Designing a minibinder against a spiralian ARID domain

The target is an ARID domain-containing protein from Spiralia. Its binding site takes in the helical residues L65, W66, R67 and T70, a helical stretch from T80 to M91, and V114 and N117. Loops add K64, S77 to I79, and R118.

Target sequence: LKQLYELSDDPKRKNFLDDLFSFMQKRGTPVNRIPIMAKQTLDLYELFQLVVSKGGLVEVINKKLWREVTKGLNLPSSITSAAFTLRTQYMKYLYPYECERLKLSTLSELQYAVDGNR

Starting binder, 88 residues: SERAMRRRQMRAAFRLDRVLSDKDASDAEFDDALDELVDAFAGSPEYGGKARRVRATRSMRRKKEAAIDLLWEIMSDIPIEEGEEFLN

All structures and outcomes here are a prediction model's estimates, presumably sensible but never measured. Each candidate is built from and compared with the template, the best design so far. Substitutions are always in the binder.

1. What does M75I do, given that M75 in binder helix 4 rests against the target's T80 and S81? Predicted binding is about the same, and the template stays. I75 meets target I79, T80 and F84, while binder F14 and D17 shift contacts from S81 toward T80 and S78. The branched side chain seems to trade contacts without a net gain.

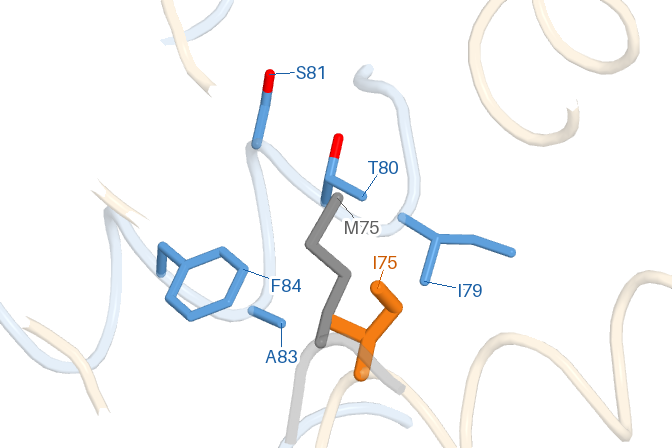
M75I beside target I79, T80, S81 and F84, with the old side chain gray, the new one orange and target residues blue. Each close-up shows one of several predicted models, with close polar atoms joined by dashes; the text follows the consensus of the predictions, so the two can differ.

2. How does L71F fare, where the helix 4 leucine leans on target T80? It is a far poorer predicted binder and is discarded. The model cannot place it with confidence, perhaps because a rigid aromatic ring needs more room than this spot offers.

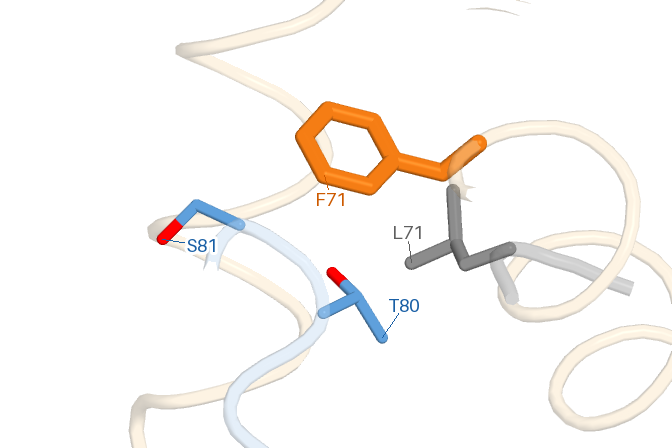
L71F with target T80 and S81.

3. What follows from D17T, M75K and I78V together? Binder D17 hydrogen-bonds to target T80 and S81, M75 touches both, and I78 lies against F84 while its backbone bonds to R87. The candidate is much less likely to bind, by the model, and is dropped. No reliable complex emerges. Burying a lysine's charge could be costly, but the three effects cannot be separated.

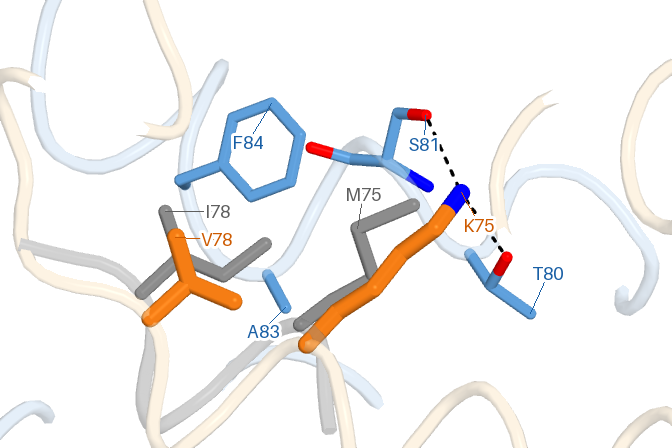
M75K and I78V near target T80, S81, A83 and F84.

4. Binder F14 contacts target S81, and G83 only grazes F84, so what comes of F14L with G83W? The result is a far poorer predicted binder, and the template stands. Its position on the target is uncertain. Losing the ring at 14 may remove useful surface, or tryptophan may crowd a place that held no side chain.

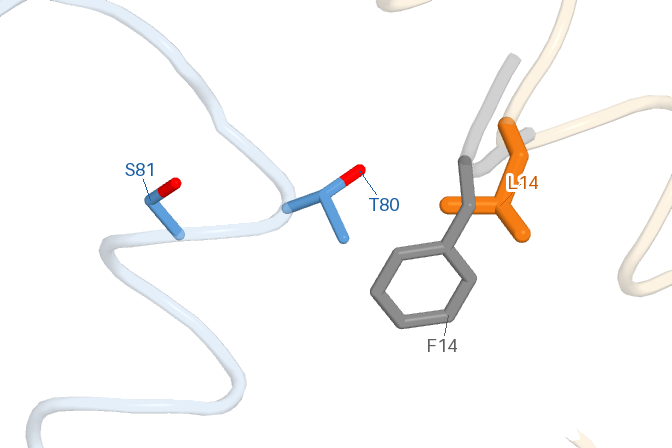
F14L with target T80 and S81.

5. What happens when D77W replaces the binder aspartate that forms a salt bridge with target K64? The predicted chance of binding hardly moves, so D77 stays. W77 lies against target N117 and R118, and binder I68 and I80 gain contacts, but the salt bridge from binder E81 to R118 and E84's contact with F84 disappear. New packing plausibly offsets the lost charge pairs.

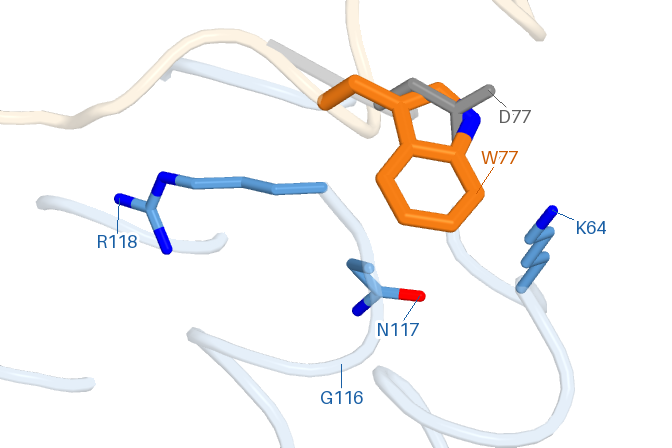
D77W among target K64, G116, N117 and R118.

6. What is the effect of M75L, again at the methionine touching target T80 and S81? By the model, this candidate is less likely to bind, and it is set aside. It has no dependable placement. Since isoleucine is tolerated here, shape probably matters beyond hydrophobicity, though no contacts are available to show how.

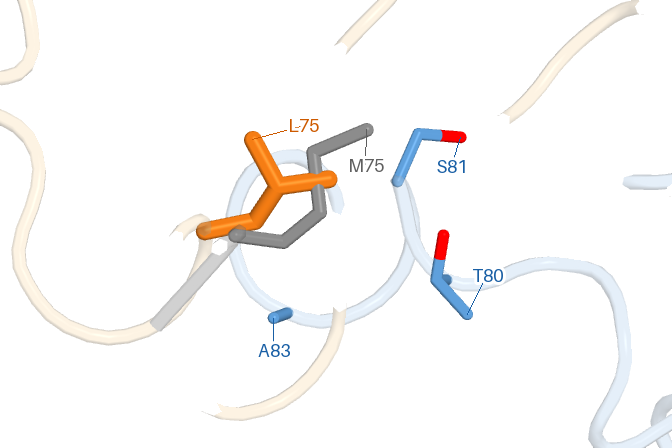
M75L near target T80, S81 and A83.

7. How do S21A and E84L perform, when binder S21 hydrogen-bonds to the backbone of target S78 and E84 lies against F84? They make neither a better nor a poorer predicted binder, and the template is unchanged. A21 gives up the hydrogen bond and just brushes I79, while L84 keeps the F84 contact. Either both changes matter little or their effects cancel.

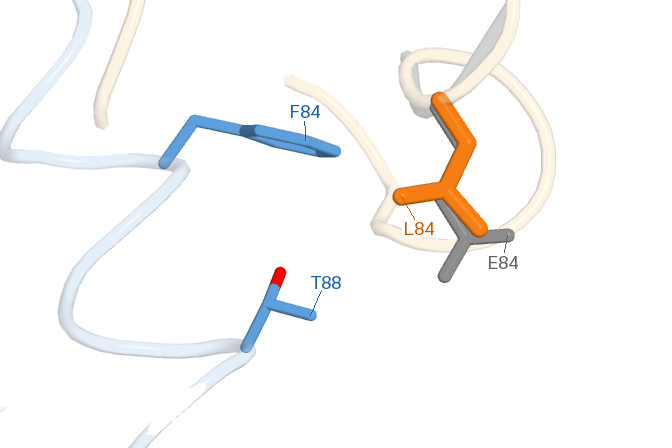
E84L beside target F84 and T88.

8. What about L71V with I78L, changing binder side chains that touch target T80 and F84, respectively? The pair gives a poorer predicted binder and is not kept. The model is unsure where it sits. Both substitutions preserve hydrocarbon character, so altered length or branching may disturb the fit at either position.

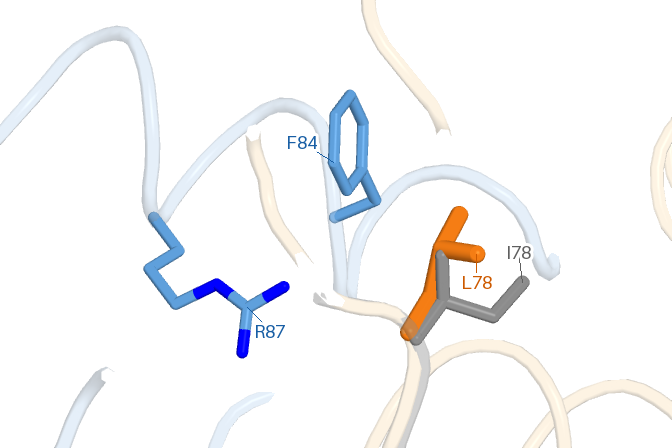
I78L with target F84 and R87.

9. What does M10A do, at a helix 1 residue with no steady target contact? This candidate is far more likely to bind, by the model, and becomes the template. A10 has no steady contact either. Elsewhere, binder E46 forms a salt bridge and Y47 a hydrogen bond with target K64, and D77 touches N117. Binder I68 loses S78, and I80 loses F84 and R87. The effect looks indirect: small, helix-favoring alanine may let the binder's helices settle differently, but the contacts do not establish why.

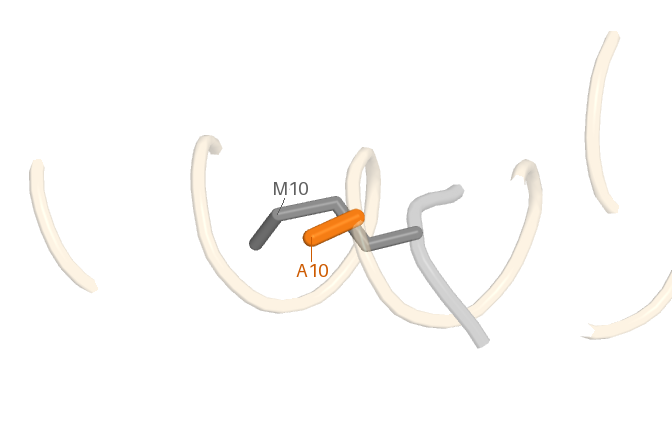
M10A, with no target residue close enough to be drawn.

10. What results from D69I and G83W, where binder D69 pairs with target R67 and G83 skims F84? Binding becomes much less likely, by the model, and neither is retained. No trustworthy arrangement is found. Isoleucine cannot form the salt bridge, and G83W also appears in candidate 4, so both are suspects, though neither is tested alone.

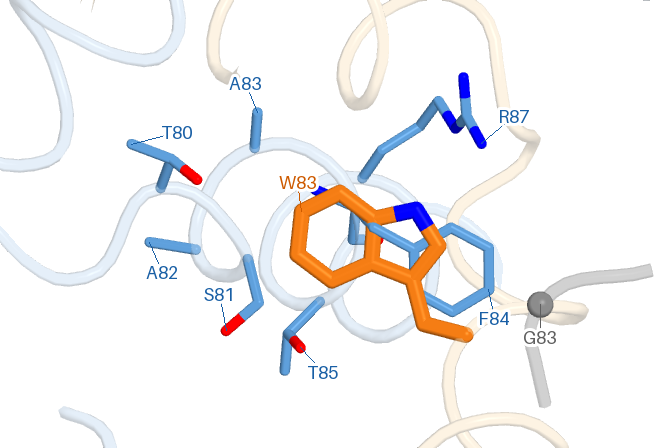
G83W laid onto the template's pose, near target T80 to T85 and R87.

11. How does the trio D17S, S76Q and I78M fare? Binder D17 hydrogen-bonds to target T80 and S81, S76 touches K64, I78 touches F84, and the backbones of both 76 and 78 bond to R87. The trio yields a better predicted binder, and all three enter the template. S17 still bonds to T80 and now to the S81 backbone, and M78 preserves isoleucine's contacts. Q76 reaches K64, W66 and A83, hydrogen-bonds to the backbone of L65 and W66, and bonds through its own backbone to N117. Binder I68 gains S78 and T80, while M75 loses T80 and E46 and Y47 release K64. Glutamine's longer reach and backbone-binding amide offer an attractive explanation, but its share is not isolated.

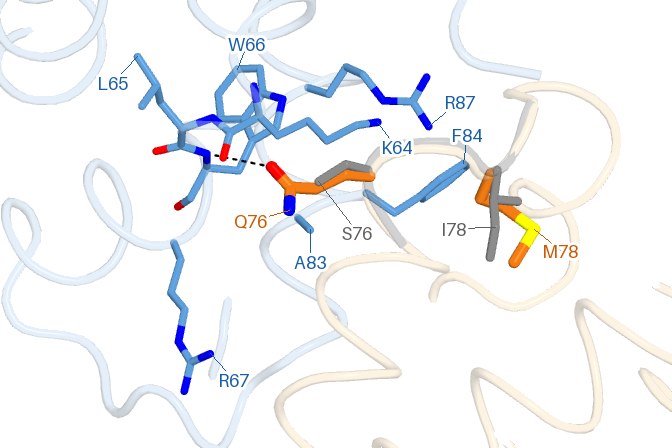
S76Q and I78M with target K64, L65, W66, A83, F84 and R87.

12. What do S17F, L71Y and W72Y do together? Binder S17 bonds to target T80 and S81, and L71 touches T80. W72 nestles among W66, R67, T70, S77, T80, A82 and A83 and hydrogen-bonds to the S77 backbone. A far poorer predicted binder results, and it is rejected. Its placement is unresolved. Phenylalanine cannot make serine's side-chain hydrogen bonds, tyrosine at 71 recalls the ring in candidate 2, and tyrosine at 72 may not fill tryptophan's space. Any of these could contribute.

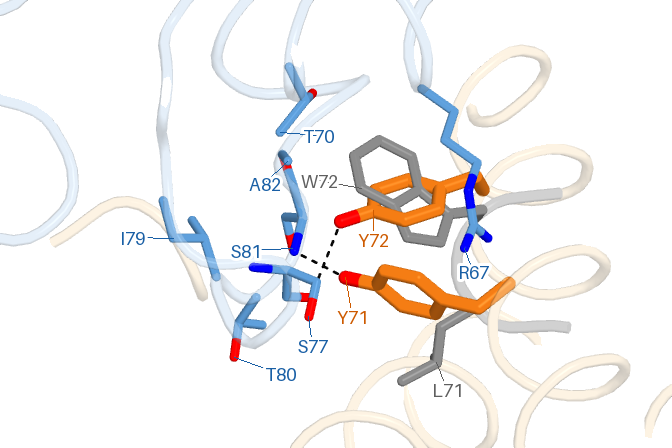
W72Y and L71Y near target R67, T70, S77, T80 and A82.

13. Where does L71T leave the design, given leucine's contact with target T80? It is about as likely to bind as the template, by the model, so L71 remains. T71 still touches T80, and binder S21 picks up I79. Set beside L71F, this suggests that modest size matters more here than a purely hydrophobic side chain.

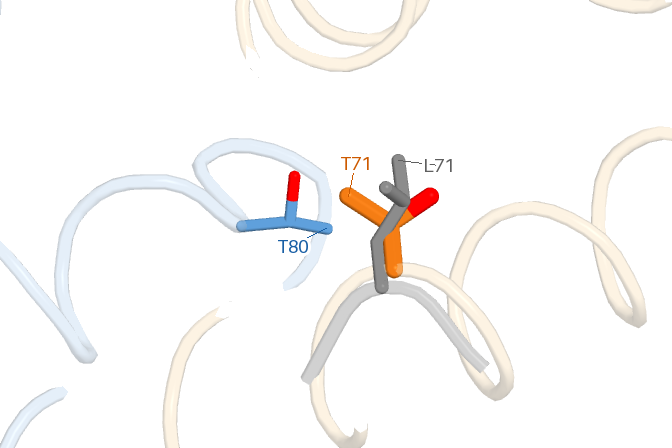
L71T with target T80.

14. What comes of P79A, at a binder loop proline now only fleetingly touching target F84 and R87? The prediction is essentially unchanged, and proline stays. A79 contacts target R118, while binder Q76 loses its backbone bond to N117. Proline's rigidity appears dispensable, at least when its replacement is small.

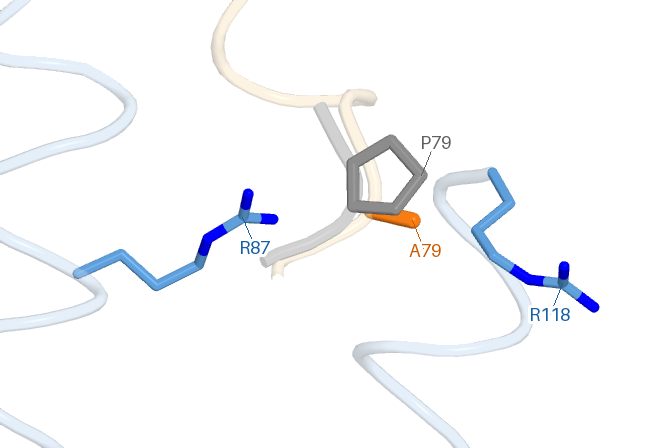
P79A near target R87 and R118.

15. How do L71K and P79L fare, replacing the binder leucine against target T80 and the proline skirting F84 and R87? The model rates this candidate far less likely to bind, and it goes no further. No convincing complex forms in the prediction. A long, charged lysine may fit poorly beside T80, or leucine may crowd the loop where alanine does not.

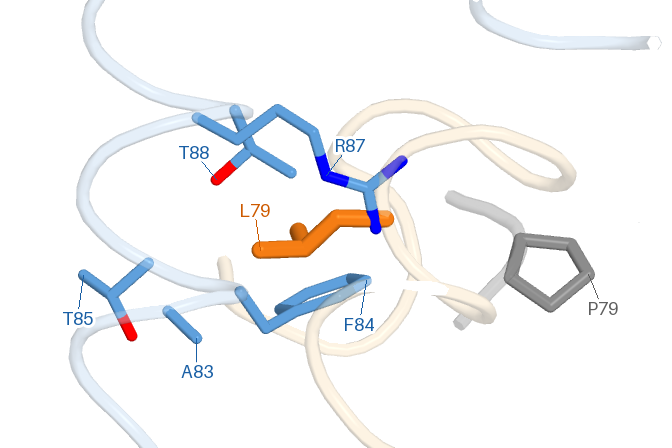
P79L laid onto the template's pose, near target A83, F84, R87 and T88.

16. What happens with Q76I and M78Q? Binder Q76 touches target K64, W66 and A83 and hydrogen-bonds to L65, W66 and N117, while M78 touches F84 and bonds to R87. This is a much poorer predicted binder, so the template holds. I76 retains only K64 and makes a backbone bond to R87, whereas Q78 keeps methionine's contacts. The missing amide at 76 is the likelier cause, though polar glutamine may also suit the F84 ring less well.

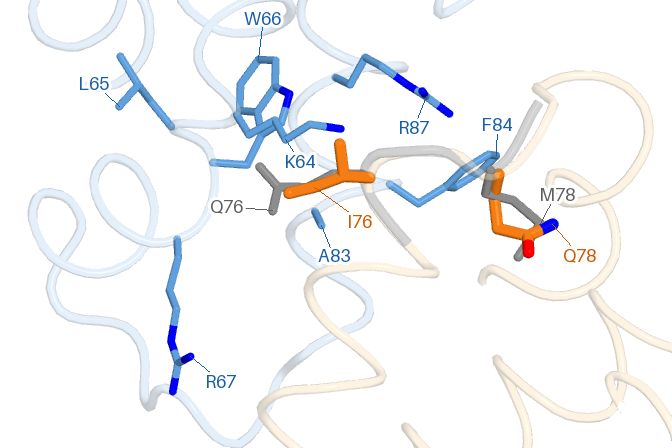
Q76I and M78Q with target K64, L65, W66, F84 and R87.

17. What is the effect of M78Y with E84A, where binder M78 lies on target F84 and bonds to R87, and E84 now scarcely reaches F84? The candidate is far less likely to bind, by the model, and is discarded. Y78 keeps the backbone bond but loses F84, and A84 remains marginal. Binder Q76 loses its N117 bond, while S21 gains I79. Tyrosine may be too bulky to settle against F84, although E84A could contribute.

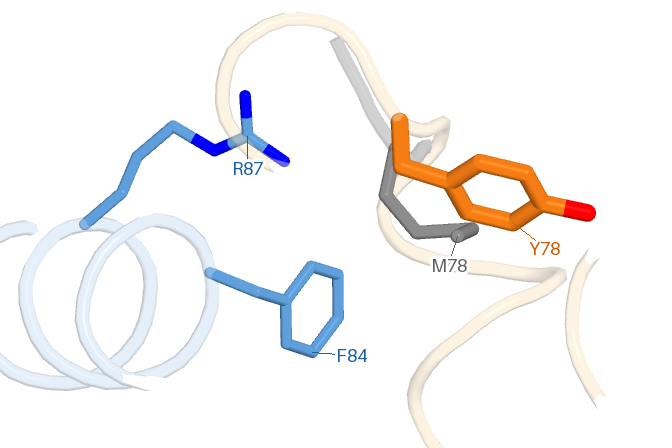
M78Y with target F84 and R87.

18. What do S21A and L87K do, when binder S21 now only brushes target S78 and I79, and L87 contacts F84 and T85? They give a better predicted binder, and both join the template. A21 stays at the fringe of S78, K87 touches F84 but not T85, and binder E84 regains F84. Lysine can lay its hydrocarbon stem on a ring while exposing its charge, and alanine favors helices, but the contacts do not clearly explain the gain or assign it to either substitution.

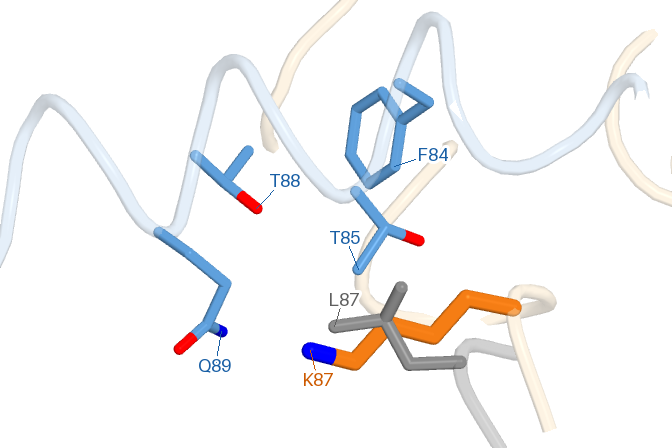
L87K near target F84, T85, T88 and Q89.

Candidate 18 is the best overall, carrying M10A, D17S, S21A, S76Q, I78M and L87K. It is a far better predicted binder than the start, and its interface is modelled with confidence.

Final sequence: SERAMRRRQARAAFRLSRVLADKDASDAEFDDALDELVDAFAGSPEYGGKARRVRATRSMRRKKEAAIDLLWEIMQDMPIEEGEEFKN

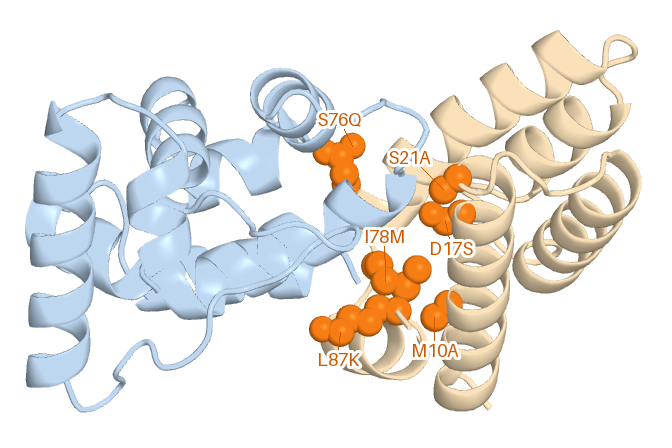
The final complex, with the target pale blue, the binder pale orange and the side chains that differ from the start as orange spheres.

The predictions favor an interface centered on binder helix 4. W72 spreads its broad ring between the target's W66 to T70 segment and the S77 to A83 region, while glutamine at 76 hydrogen-bonds to the backbone of L65 and W66. Acidic D69 and D77 pair with target R67 and K64, although tryptophan can stand in at 77.

Around target T80 and S81, the favored binder residues are a small hydrogen-bonding serine at 17, leucine or threonine at 71, and methionine or isoleucine at 75, with I68 alongside. Target F84 is covered by binder F14, flexible M78 and the stems of E84 and K87, while binder I80 reaches M91 and V114. Alanine at 10, away from direct contact, brings the clearest predicted gain from a single substitution.

The predictions argue against phenylalanine at 71 and leucine at 75. Less firmly, because these occur only in combinations, they disfavor tryptophan at 83, tyrosine at 72 or 78, lysine at 71 or 75, and isoleucine at 69 or 76. Binder R6 remains close to the like-charged target R118, a possible repulsion that no candidate tests.